Substitutions in a minibinder against F420-dependent glucose-6-phosphate dehydrogenase

The site on F420-dependent glucose-6-phosphate dehydrogenase from Mycobacteriales posed a problem of mixed chemistry. Its helices, strands and loops placed nonpolar side chains among charged groups and exposed backbone, and any polar group that a binder covered would lose some of its contact with water. The starting design, an 89-residue minibinder, met this surface with two helices and a C-terminal loop. All structures and binding outcomes described here were computed, and none was measured.

Target sequence: MSDFRFGVNMLSLGSRAEWIEKCRRAEELGFDVIGVPDHLGLPAPFPAMVLAAAVTERVRVNSFVLNVPFYNPVLLAREVATVDLLTDGRVEIGLGAGYVKAEFDAAGIAFPTGRQRVEQLAETVSTFRKLFGDNGYEPQPTRPGGPPLLIAGWGDRLLRVAAEHADVIAFTGAGTDDSGHLTGAGPEALDRRVEYVRGLLGARRDRVEFNLLLQALAGPGERPELVERMAAHLPPDLLERVEEVPMLLVGDHAEMADRLRERRERFGINYLTVLEPNMAKFAPLIPLLRS

Starting binder sequence: GGFDDLSTDEQDAIIWAYFIFLLRQNRRLTQAIRYLKDKGDGADDDLIARLEKALEKVDTKIKDALSMLQNLGADYDLDQGDDDVNIVI

Predicted structure:
């Protein structure tokens, strides 16, 4: 059973001074990974990652996750090798298929089908495999094969790519309901996704971490507000069981820590990421879980 | 009513514009809070607290808008018969 790792995804850049301060604070609080999501309107991942690593000592930085269809694979390989060199290997590369059509429209890029976006992700990973370790390509990353890859997904097609290539599989925690709309997944749905992936991994299971992004935390007395907020994102039966919803964390710190230990045992999830607004609220869990 | 009668493309564009508006509000609140804190005057502490509360609400709305954009993206995938892909953050 793998030791816990903790990440925080930063949602804003602020000033240079504010970015530096919050990256150092995340490290001081005990976080292992600083993530930078890739959405138009948010900070560009690679510059933010380089500065975060430069002003910290131990944390890794993660592009959590790149909208892969936005990038030419060879040009992206150059960015990946460069950030790996500039961070002295303190980097993970998060890859995703993309999902916001409005971002593609704003960028002037046609929104591919879901299948095409997964194919583009697989092509990008294949390009990294080809270039990293090839004597005819520069720049090379700090090690053959490049930095560790995190691949985020939920559906069979994307999880097959992740099972073949990823060092970290990030379960997004959202599936489709009976009407075909995206909803937050219950624990039974996550059981099935984990079972599916474990079947694909075989012996590689021991070399792959499982990640989950915690979308919201609700401390004592905050449950009613959480239920109200989640009403648009969860079916009624899960709204009655919000403590059991994998992407949520509910209770006091002891209850939250026990829940995360249970989820590690049940799902194999040892690598947990929170969003920046929950950084301070989550931080007390880190020493409780470091044993 | 009104919004629900719009095409998926129209809904997508409206939610995107709202998401961008919320990001601008986040930046303006962050700048205001920083300015007041840099003054170091305890007389502004109540205003700082109210602005921080407003910033928290804006950040929640940003996440909700992203979730709505995710749902619209999933509708496009389902129209193509791609129900086995699932969209990620």
């Amino acid at each position: 059973m793998s030791d816990f790792r903790f990440g925080v995804n930063m949602l804003s850049l602020g000033s240079r001074a504010e970015w530096i301060e919050k990256c150092r604070r995340a490290e001081e609080l005990g976080f292992d990974v600083i993530g930078v999501p890739d959405h138009l309107g948010l900070p560009a991942p690679f510059p933010a990652m380089v500065l975060a690593a430069a002003v910290t000592e131990r944390v890794r930085v993660n592009s959590f996750v790149l909208n892969v269809p936005f990038y030419n694979p060879v040009l992206l390989a150059r960015e990946v090798a460069t950030v790996d060199l500039l961070t002295d290997g303190r980097v993970e590369i998060g890859l995703g298929a993309g999902y916001v059509k409005a971002e593609f429209d704003a960028a002037g890029i046609a929104f591919p089908t879901g299948r095409q976006r997964v194919e583009q992700l697989a092509e990008t990973v294949s390009t990294f495999r080809k270039l990293f370790g090839d004597n005819g390509y520069e720049p090379q990353p700090t090690r053959p094969g490049g930095p560790p890859l995190l691949i985020a997904g939920w559906g069979d097609r994307l999880l097959r790519v992740a099972a073949e290539h990823a060092d970290v599989i990030a379960f997004t925690g959202a599936g489709t309901d009976d009407s075909g709309h995206l909803t937050g997944a219950g624990p039974e749905a996550l059981d099935r996704r984990v079972e599916y992936v474990r079947g694909l991994l075989g012996a590689r299971r021991d070399r792959v971490e499982f990640n989950l992004l915690l979308q919201a935390l609700a401390g004592p007395g905050e449950r009613p507000e959480l239920v109200e907020r989640m009403a648009a994102h969860l079916p009624p039966d899960l709204l009655e069981r919000v403590e059991e919803v994998p992407m949520l964390l509910v209770g006091d710190h002891a209850e939250m820590a026990d829940r995360l230990r249970e989820r590690r045992e049940r799902f194999g999830i040892n690598y947990l990421t929170v969003l920046e607004p929950n950084m301070a609220k989550f931080a007390p869990l880190i020493p409780l879980l470091r044993s | 009513g009104g919004f629900d009668d719009l095409s998926t493309d129209e809904q997508d564009a409206i939610i995107w514009a709202y998401f961008i508006f919320l990001l601008r509000q986040n930046r303006r609140l962050t700048q205001a809070i920083r300015y007041l804190k840099d003054k170091g005057d305890g007389a502004d502490d109540d205003l700082i607290a109210r602005l921080e509360k407003a910033l928290e609400k804006v950040d929640t709305k940003i996440k909700d808008a992203l979730s709505m954009l995710q749902n619209l993206g999933a509708d496009y995938d389902l129209d193509q018969g791609d129900d086995d892909v699932n969209i990620v953050i």

Each mutant carried substitutions in the binder and was made from, and compared with, the current lead, meaning the best design up to that point.

1. The substitution p.Asn86Gln was predicted to be strongly deleterious. In the starting design, Asn86 of the binder loop lay against target Trp154. Glutamine offered the same amide on a longer side chain, which may have fitted poorly there, but the mutant could not be placed reliably on the target and the cause stayed uncertain. The starting design remained the current lead.

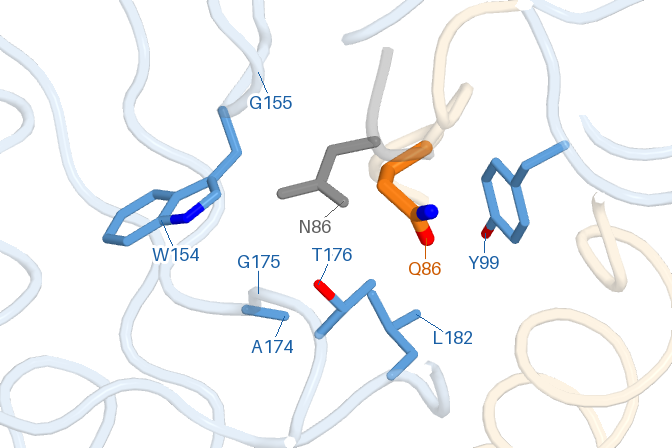
The p.Asn86Gln mutant is overlaid on the earlier pose near target Trp154 and Gly155, with the old side chain gray, the new one orange and target residues blue. These views use one predicted model apiece and draw its polar contacts as dashes; the discussion ignores those that don't recur across predictions.

2. The pair p.Leu78Phe/p.Asp84Leu was heavily disfavored by the calculation and was dropped. Binder Leu78, in helix 2, had touched target Gly180. Binder Asp84, in the loop, had made a salt bridge with target Arg157 and main-chain hydrogen bonds with target Asp156 and Arg157. No dependable pose emerged. Loss of the charge pair was a plausible cause, although the bulkier ring at position 78 could also have contributed.

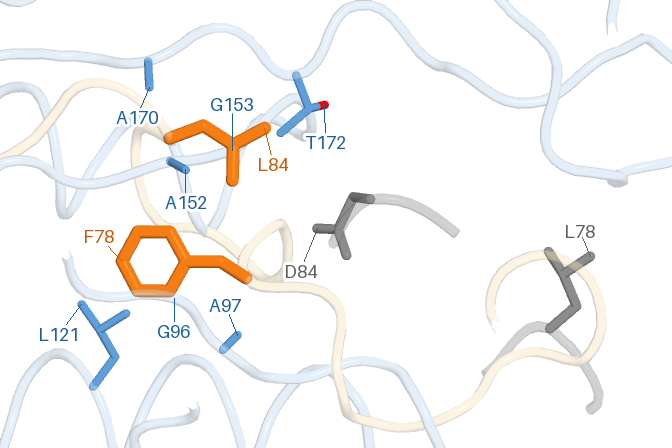
The p.Leu78Phe/p.Asp84Leu mutant is overlaid on the earlier pose, with target Ala97, Leu121, Ala152 and Thr172 among the residues drawn.

3. For p.Asp12Tyr/p.Trp16Met, the predicted effect was negative. In binder helix 1, Asp12 had hydrogen-bonded to the backbone of target Ala102, while Trp16 had covered target Leu40, Val100, Ala102, Glu103 and Ala106. A thin, flexible methionine may have replaced the broad ring poorly, but the modelled pose was unreliable and the substitutions were not separated. Neither was kept.

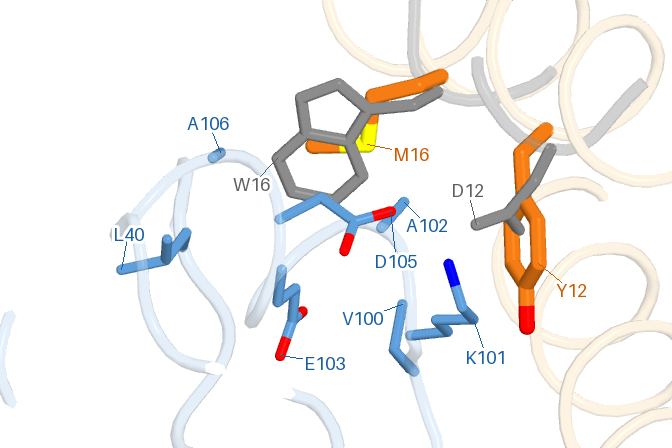
The substitutions p.Asp12Tyr/p.Trp16Met are shown with target Leu40, Val100, Ala102 and Asp105.

4. The mutant p.Ser67Leu was expected to enhance affinity and became the current lead. Serine in binder helix 2 had scarcely reached target His233, whereas leucine rested against it, probably filling space with nonpolar surface. Elsewhere, binder Asp82 gained a salt bridge with target Arg115, binder Asp12 no longer sat close to target Asp105, and binder Lys63 lost its hydrogen bond to target Gln215.

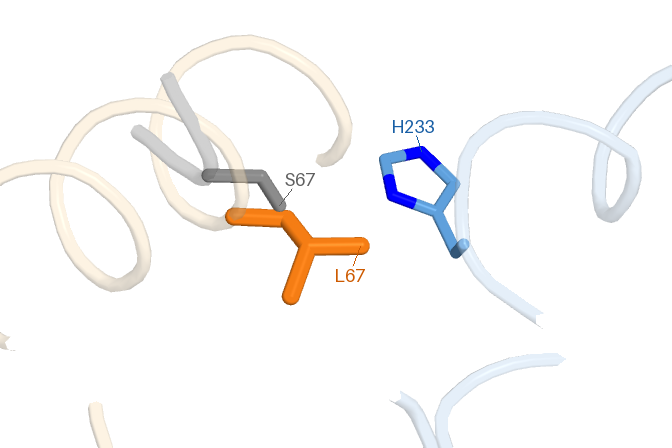
The substitution p.Ser67Leu is shown beside target His233.

5. The loop substitution p.Asp82Gln was predicted to be damaging, so aspartate was retained. Binder Asp82 had hydrogen-bonded to the backbone of target Gly114 and Arg115 and paired with the charge of that arginine. Glutamine only leaned on the arginine. New hydrogen bonds from binder helix 2 apparently did not compensate, suggesting that this basic patch preferred a carboxylate to a neutral amide.

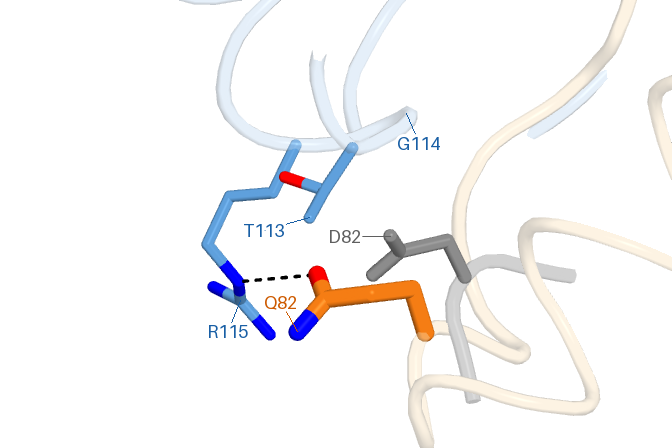
Target Thr113, Gly114 and Arg115 are drawn around p.Asp82Gln.

6. The calculation favored p.Asn71Phe, which was carried forward. Asparagine in binder helix 2 had only grazed target Leu182 and His233. The phenyl ring settled against both and reached target Ala174, Thr183 and Gly184 as well, while binder Leu67 added contact with target Met230. The likely gain came from covering an underfilled patch with a side chain that sheds water easily.

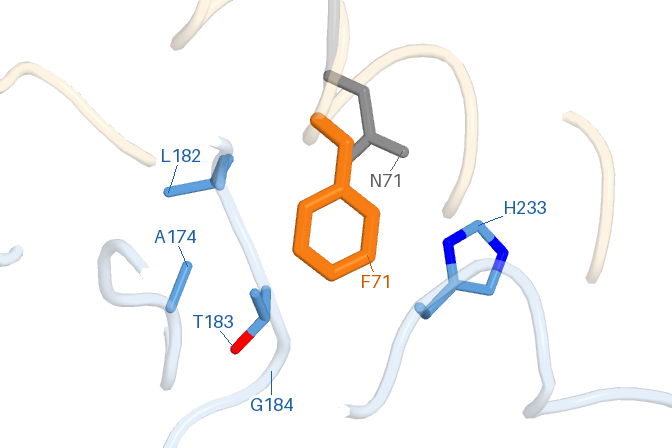
The substitution p.Asn71Phe is shown among target Ala174, Leu182, Thr183, Gly184 and His233.

7. In helix 1, p.Asp12Ile was predicted to be beneficial and joined the current lead. It removed the hydrogen bond to the backbone of target Ala102, and isoleucine made only glancing contact with target Val100, Lys101 and Ala102. These local contacts did not explain the result. Farther away, binder Thr60 met target Arg229 and binder Leu67 met target Met247, with uncertain significance.

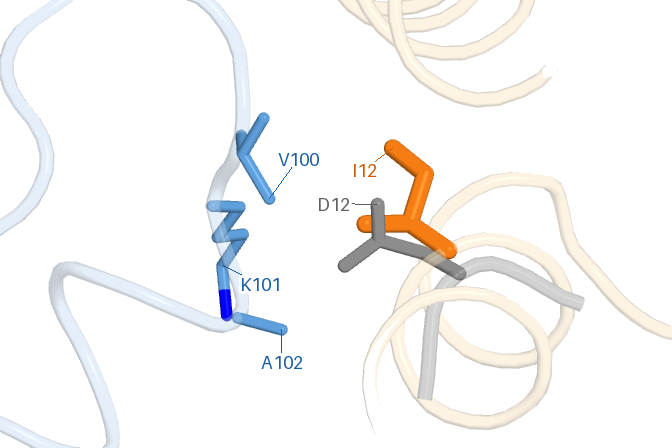
The substitution p.Asp12Ile is shown next to target Val100, Lys101 and Ala102.

8. The mutant p.Thr60Asp was predicted to be neutral and was not adopted. Threonine in binder helix 2 had rested against target Arg229. Aspartate offered a complementary charge, yet it hardly touched the arginine and formed no salt bridge. Placing an opposite charge nearby was apparently insufficient without suitable geometry.

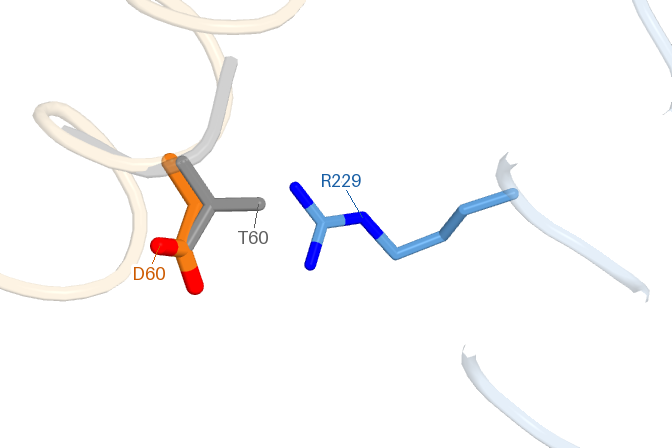
Target Arg229 is drawn beside p.Thr60Asp.

9. The combination p.Asp75Lys/p.Val88Trp was predicted to be advantageous, and both substitutions were kept. In binder helix 2, lysine largely gave up the contact that Asp75 had made with target Leu182. In the loop, Val88 had touched only target Ala174, whereas tryptophan also spread over target Thr172, Gly173 and Met247. Binder Asn86 gained a main-chain hydrogen bond with target Trp154. Broader packing, a better-seated loop or the charge reversal could each have helped.

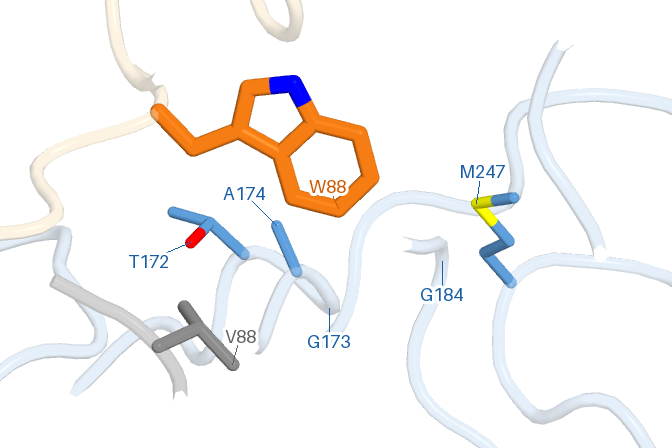
The substitution p.Val88Trp is shown near target Thr172, Ala174 and Met247, with the old binder overlaid on the new pose.

10. The substitution p.Trp88Thr was predicted to be tolerated, with no clear gain. Threonine exchanged the ring's broad packing for a hydrogen bond to target Thr172. Either that bond offset the loss or the packing had contributed little, and in both cases a large side chain appeared unnecessary at binder position 88. The current lead kept tryptophan.

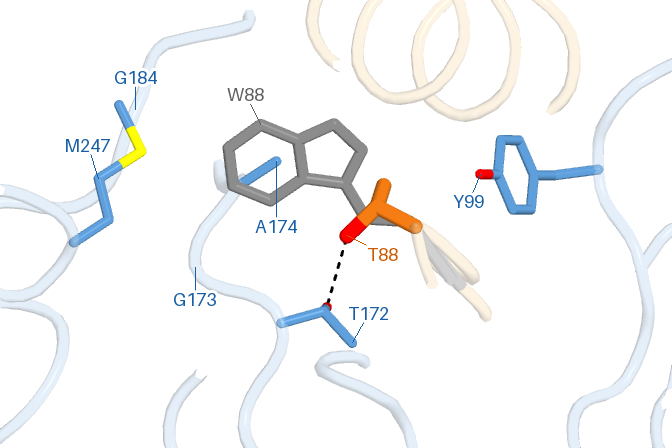
The substitution p.Trp88Thr is shown with target Tyr99, Thr172, Ala174 and Met247.

11. The calculation neither favored nor disfavored p.Ile87Tyr, and isoleucine stayed. At this binder loop position, both side chains lay against target Ala97 and Leu158, and the tyrosine hydroxyl found no hydrogen-bond partner on the target. Binder Ile89 lost contact with target Ala152. There seemed to be room for a ring but no reward for it.

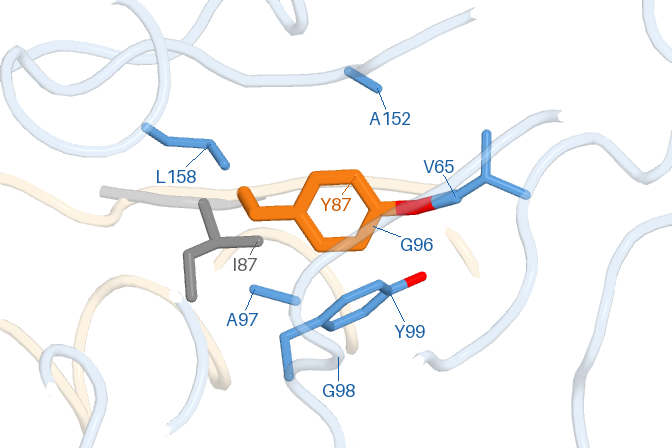
Target Ala97, Tyr99, Ala152 and Leu158 are drawn around p.Ile87Tyr.

12. For p.Lys63Met/p.Trp88Ser, the predicted effect was positive, and the mutant became the current lead. Lys63 in binder helix 2 had touched target Leu275 and Pro277 and hydrogen-bonded to target Asn278, but its charge sat near target Arg229. Methionine packed against the same leucine, proline and asparagine without that repulsion. Binder Ser88 left the tryptophan's contacts for target Tyr99. Relief of repulsion was a reasonable explanation, although neither substitution was examined alone.

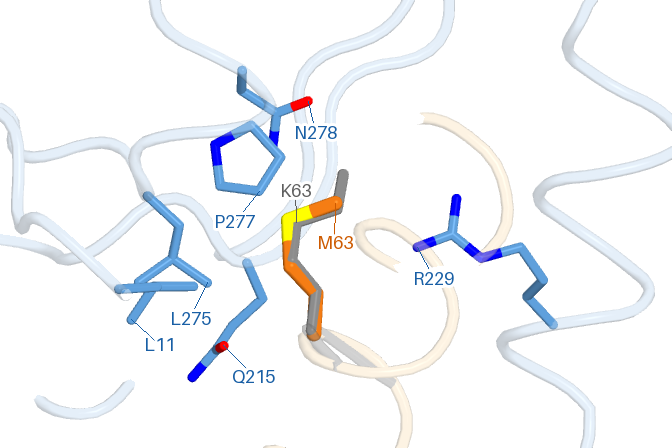
The substitution p.Lys63Met is shown among target Arg229, Leu275, Pro277 and Asn278.

13. The mutant p.Leu69Trp was expected to leave affinity about unchanged and was set aside. Leucine in binder helix 2 had contacted target Val100, and tryptophan extended to target His39 and Tyr99. However, binder Trp16 lost target Val100 and binder Gln70 lost target Tyr99. The larger ring may simply have taken over surface that its neighbors already covered.

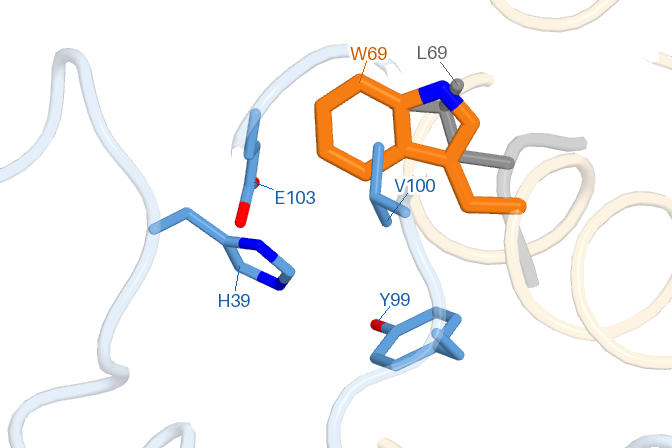
The substitution p.Leu69Trp is shown with target His39, Tyr99, Val100 and Glu103.

14. The predicted effect of p.Tyr76Phe was neutral, and tyrosine was retained. From binder helix 2, either ring lay against target Lys101 and Phe111, suggesting that the aromatic surface made the contact and the hydroxyl added little. Binder Trp16 lost contact with target Leu40 at no evident cost.

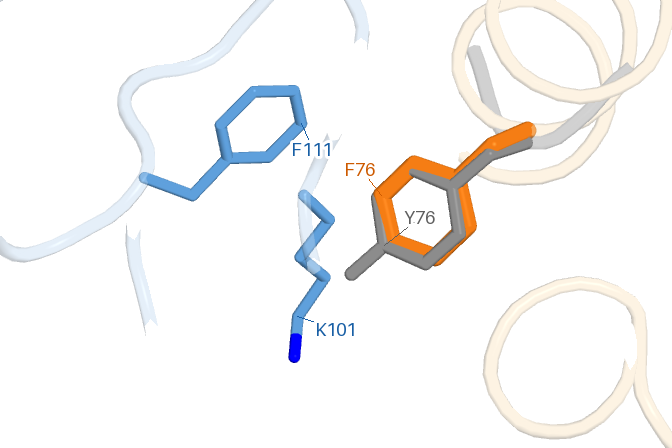
Target Lys101 and Phe111 are drawn beside p.Tyr76Phe.

15. The pair p.Trp16Phe/p.Met68Phe was predicted to be tolerated but did not displace the current lead. Binder Phe16 still touched target Leu40, Ala102 and Glu103, while losing target Val100, Ala106 and the hydrogen bond to Glu103. In binder helix 2, Phe68 met target His233 as methionine had. New contacts from binder Asn86, including a hydrogen bond to target Arg157, may have balanced the losses.

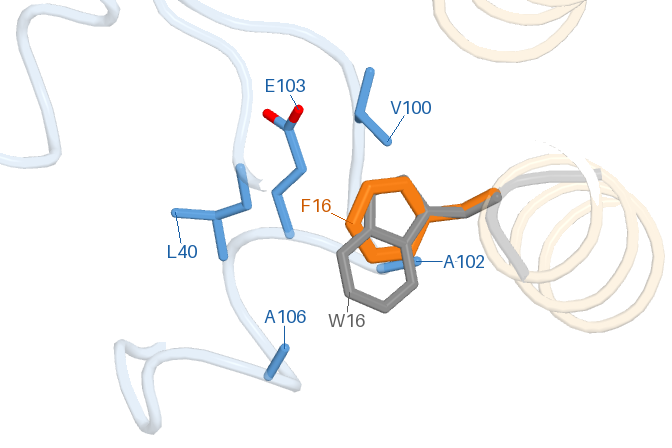
The substitution p.Trp16Phe is shown with target Leu40, Val100, Ala102, Glu103 and Ala106.

16. The combination p.Trp16Phe/p.Ile89Phe was predicted to be neutral and was not carried forward. Binder Phe16 again covered less surface than tryptophan. At the binder's C terminus, phenylalanine touched the same target residues as isoleucine: Phe64, Ala152, Thr172 and Leu213. This largely nonpolar pocket seemed to accept either shape, though opposing effects of the two substitutions could not be excluded.

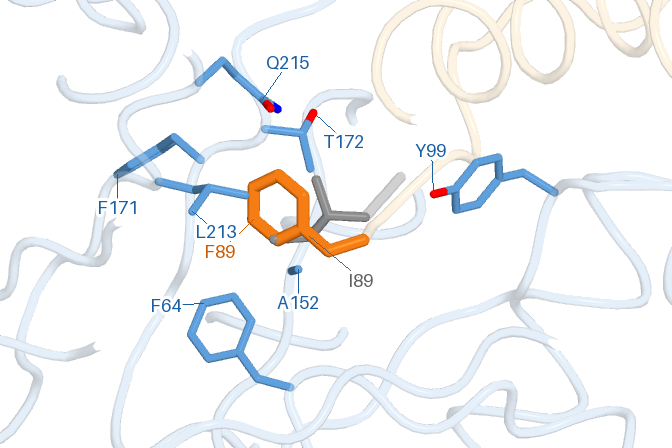
The substitution p.Ile89Phe is shown among target Phe64, Ala152, Thr172 and Leu213.

17. The substitution p.Phe71Leu was expected to have little effect on affinity, so phenylalanine remained. Leucine in binder helix 2 preserved contact with target Ala174, Leu182, Thr183 and His233, but not Gly184. Taken with the earlier replacement of asparagine, this suggested that hydrophobic bulk mattered more here than aromaticity.

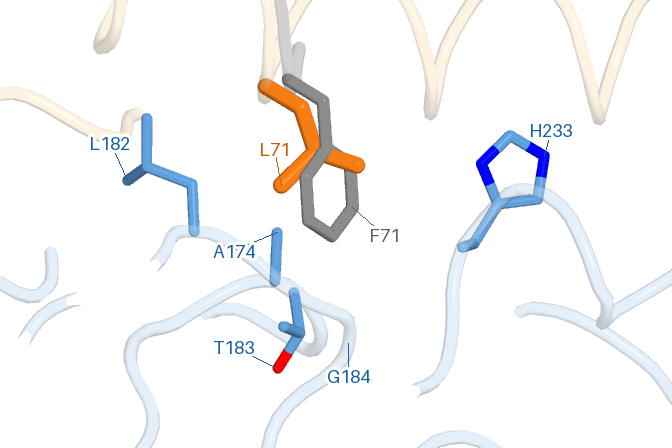
Target Ala174, Leu182, Thr183, Gly184 and His233 are drawn around p.Phe71Leu.

The best design overall was mutant 12, which differed from the start by p.Asp12Ile/p.Lys63Met/p.Ser67Leu/p.Asn71Phe/p.Asp75Lys/p.Val88Ser. The calculation favored it over the starting design by a large margin, and its interface was modelled with confidence.

Final binder sequence: GGFDDLSTDEQIAIIWAYFIFLLRQNRRLTQAIRYLKDKGDGADDDLIARLEKALEKVDTKIMDALLMLQFLGAKYDLDQGDDDVNISI

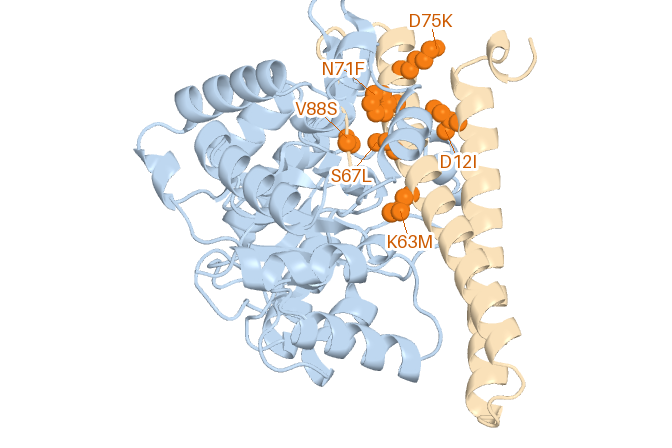
The whole final complex is shown with the target pale blue, the binder pale orange and the side chains that differ from the start as orange spheres.

Against this target, the predictions favored a nonpolar face on binder helix 2. The clearest support was for leucine at position 67, against target His233 and Met230, and for phenylalanine or leucine at 71, against target Leu182 and His233. An uncharged methionine at 63, near target Leu275 and Pro277, was favored as part of a pair. Aromatic rings at binder positions 16 and 76 covered the region around target Lys101 and Ala102, with phenylalanine tolerated at each. Isoleucine was preferred to aspartate at binder position 12, for reasons that remained unclear.

In the binder loop, the predictions favored keeping Asp82, Asn86 and, on less direct evidence, Asp84. In the final model both acids paired with target Arg157, and the asparagine hydrogen-bonded to the backbone of target Trp154 and Gly155. Binder positions 87 and 89 accommodated branched or aromatic side chains, and 88 did not need bulk. The changes to avoid, as computed, were neutralizing those loop acids, lengthening the amide at 86, and combining tyrosine at 12 with methionine at 16. A positive charge beside target Arg229 was probably unhelpful too, and larger rings over surface that was already covered brought no predicted benefit.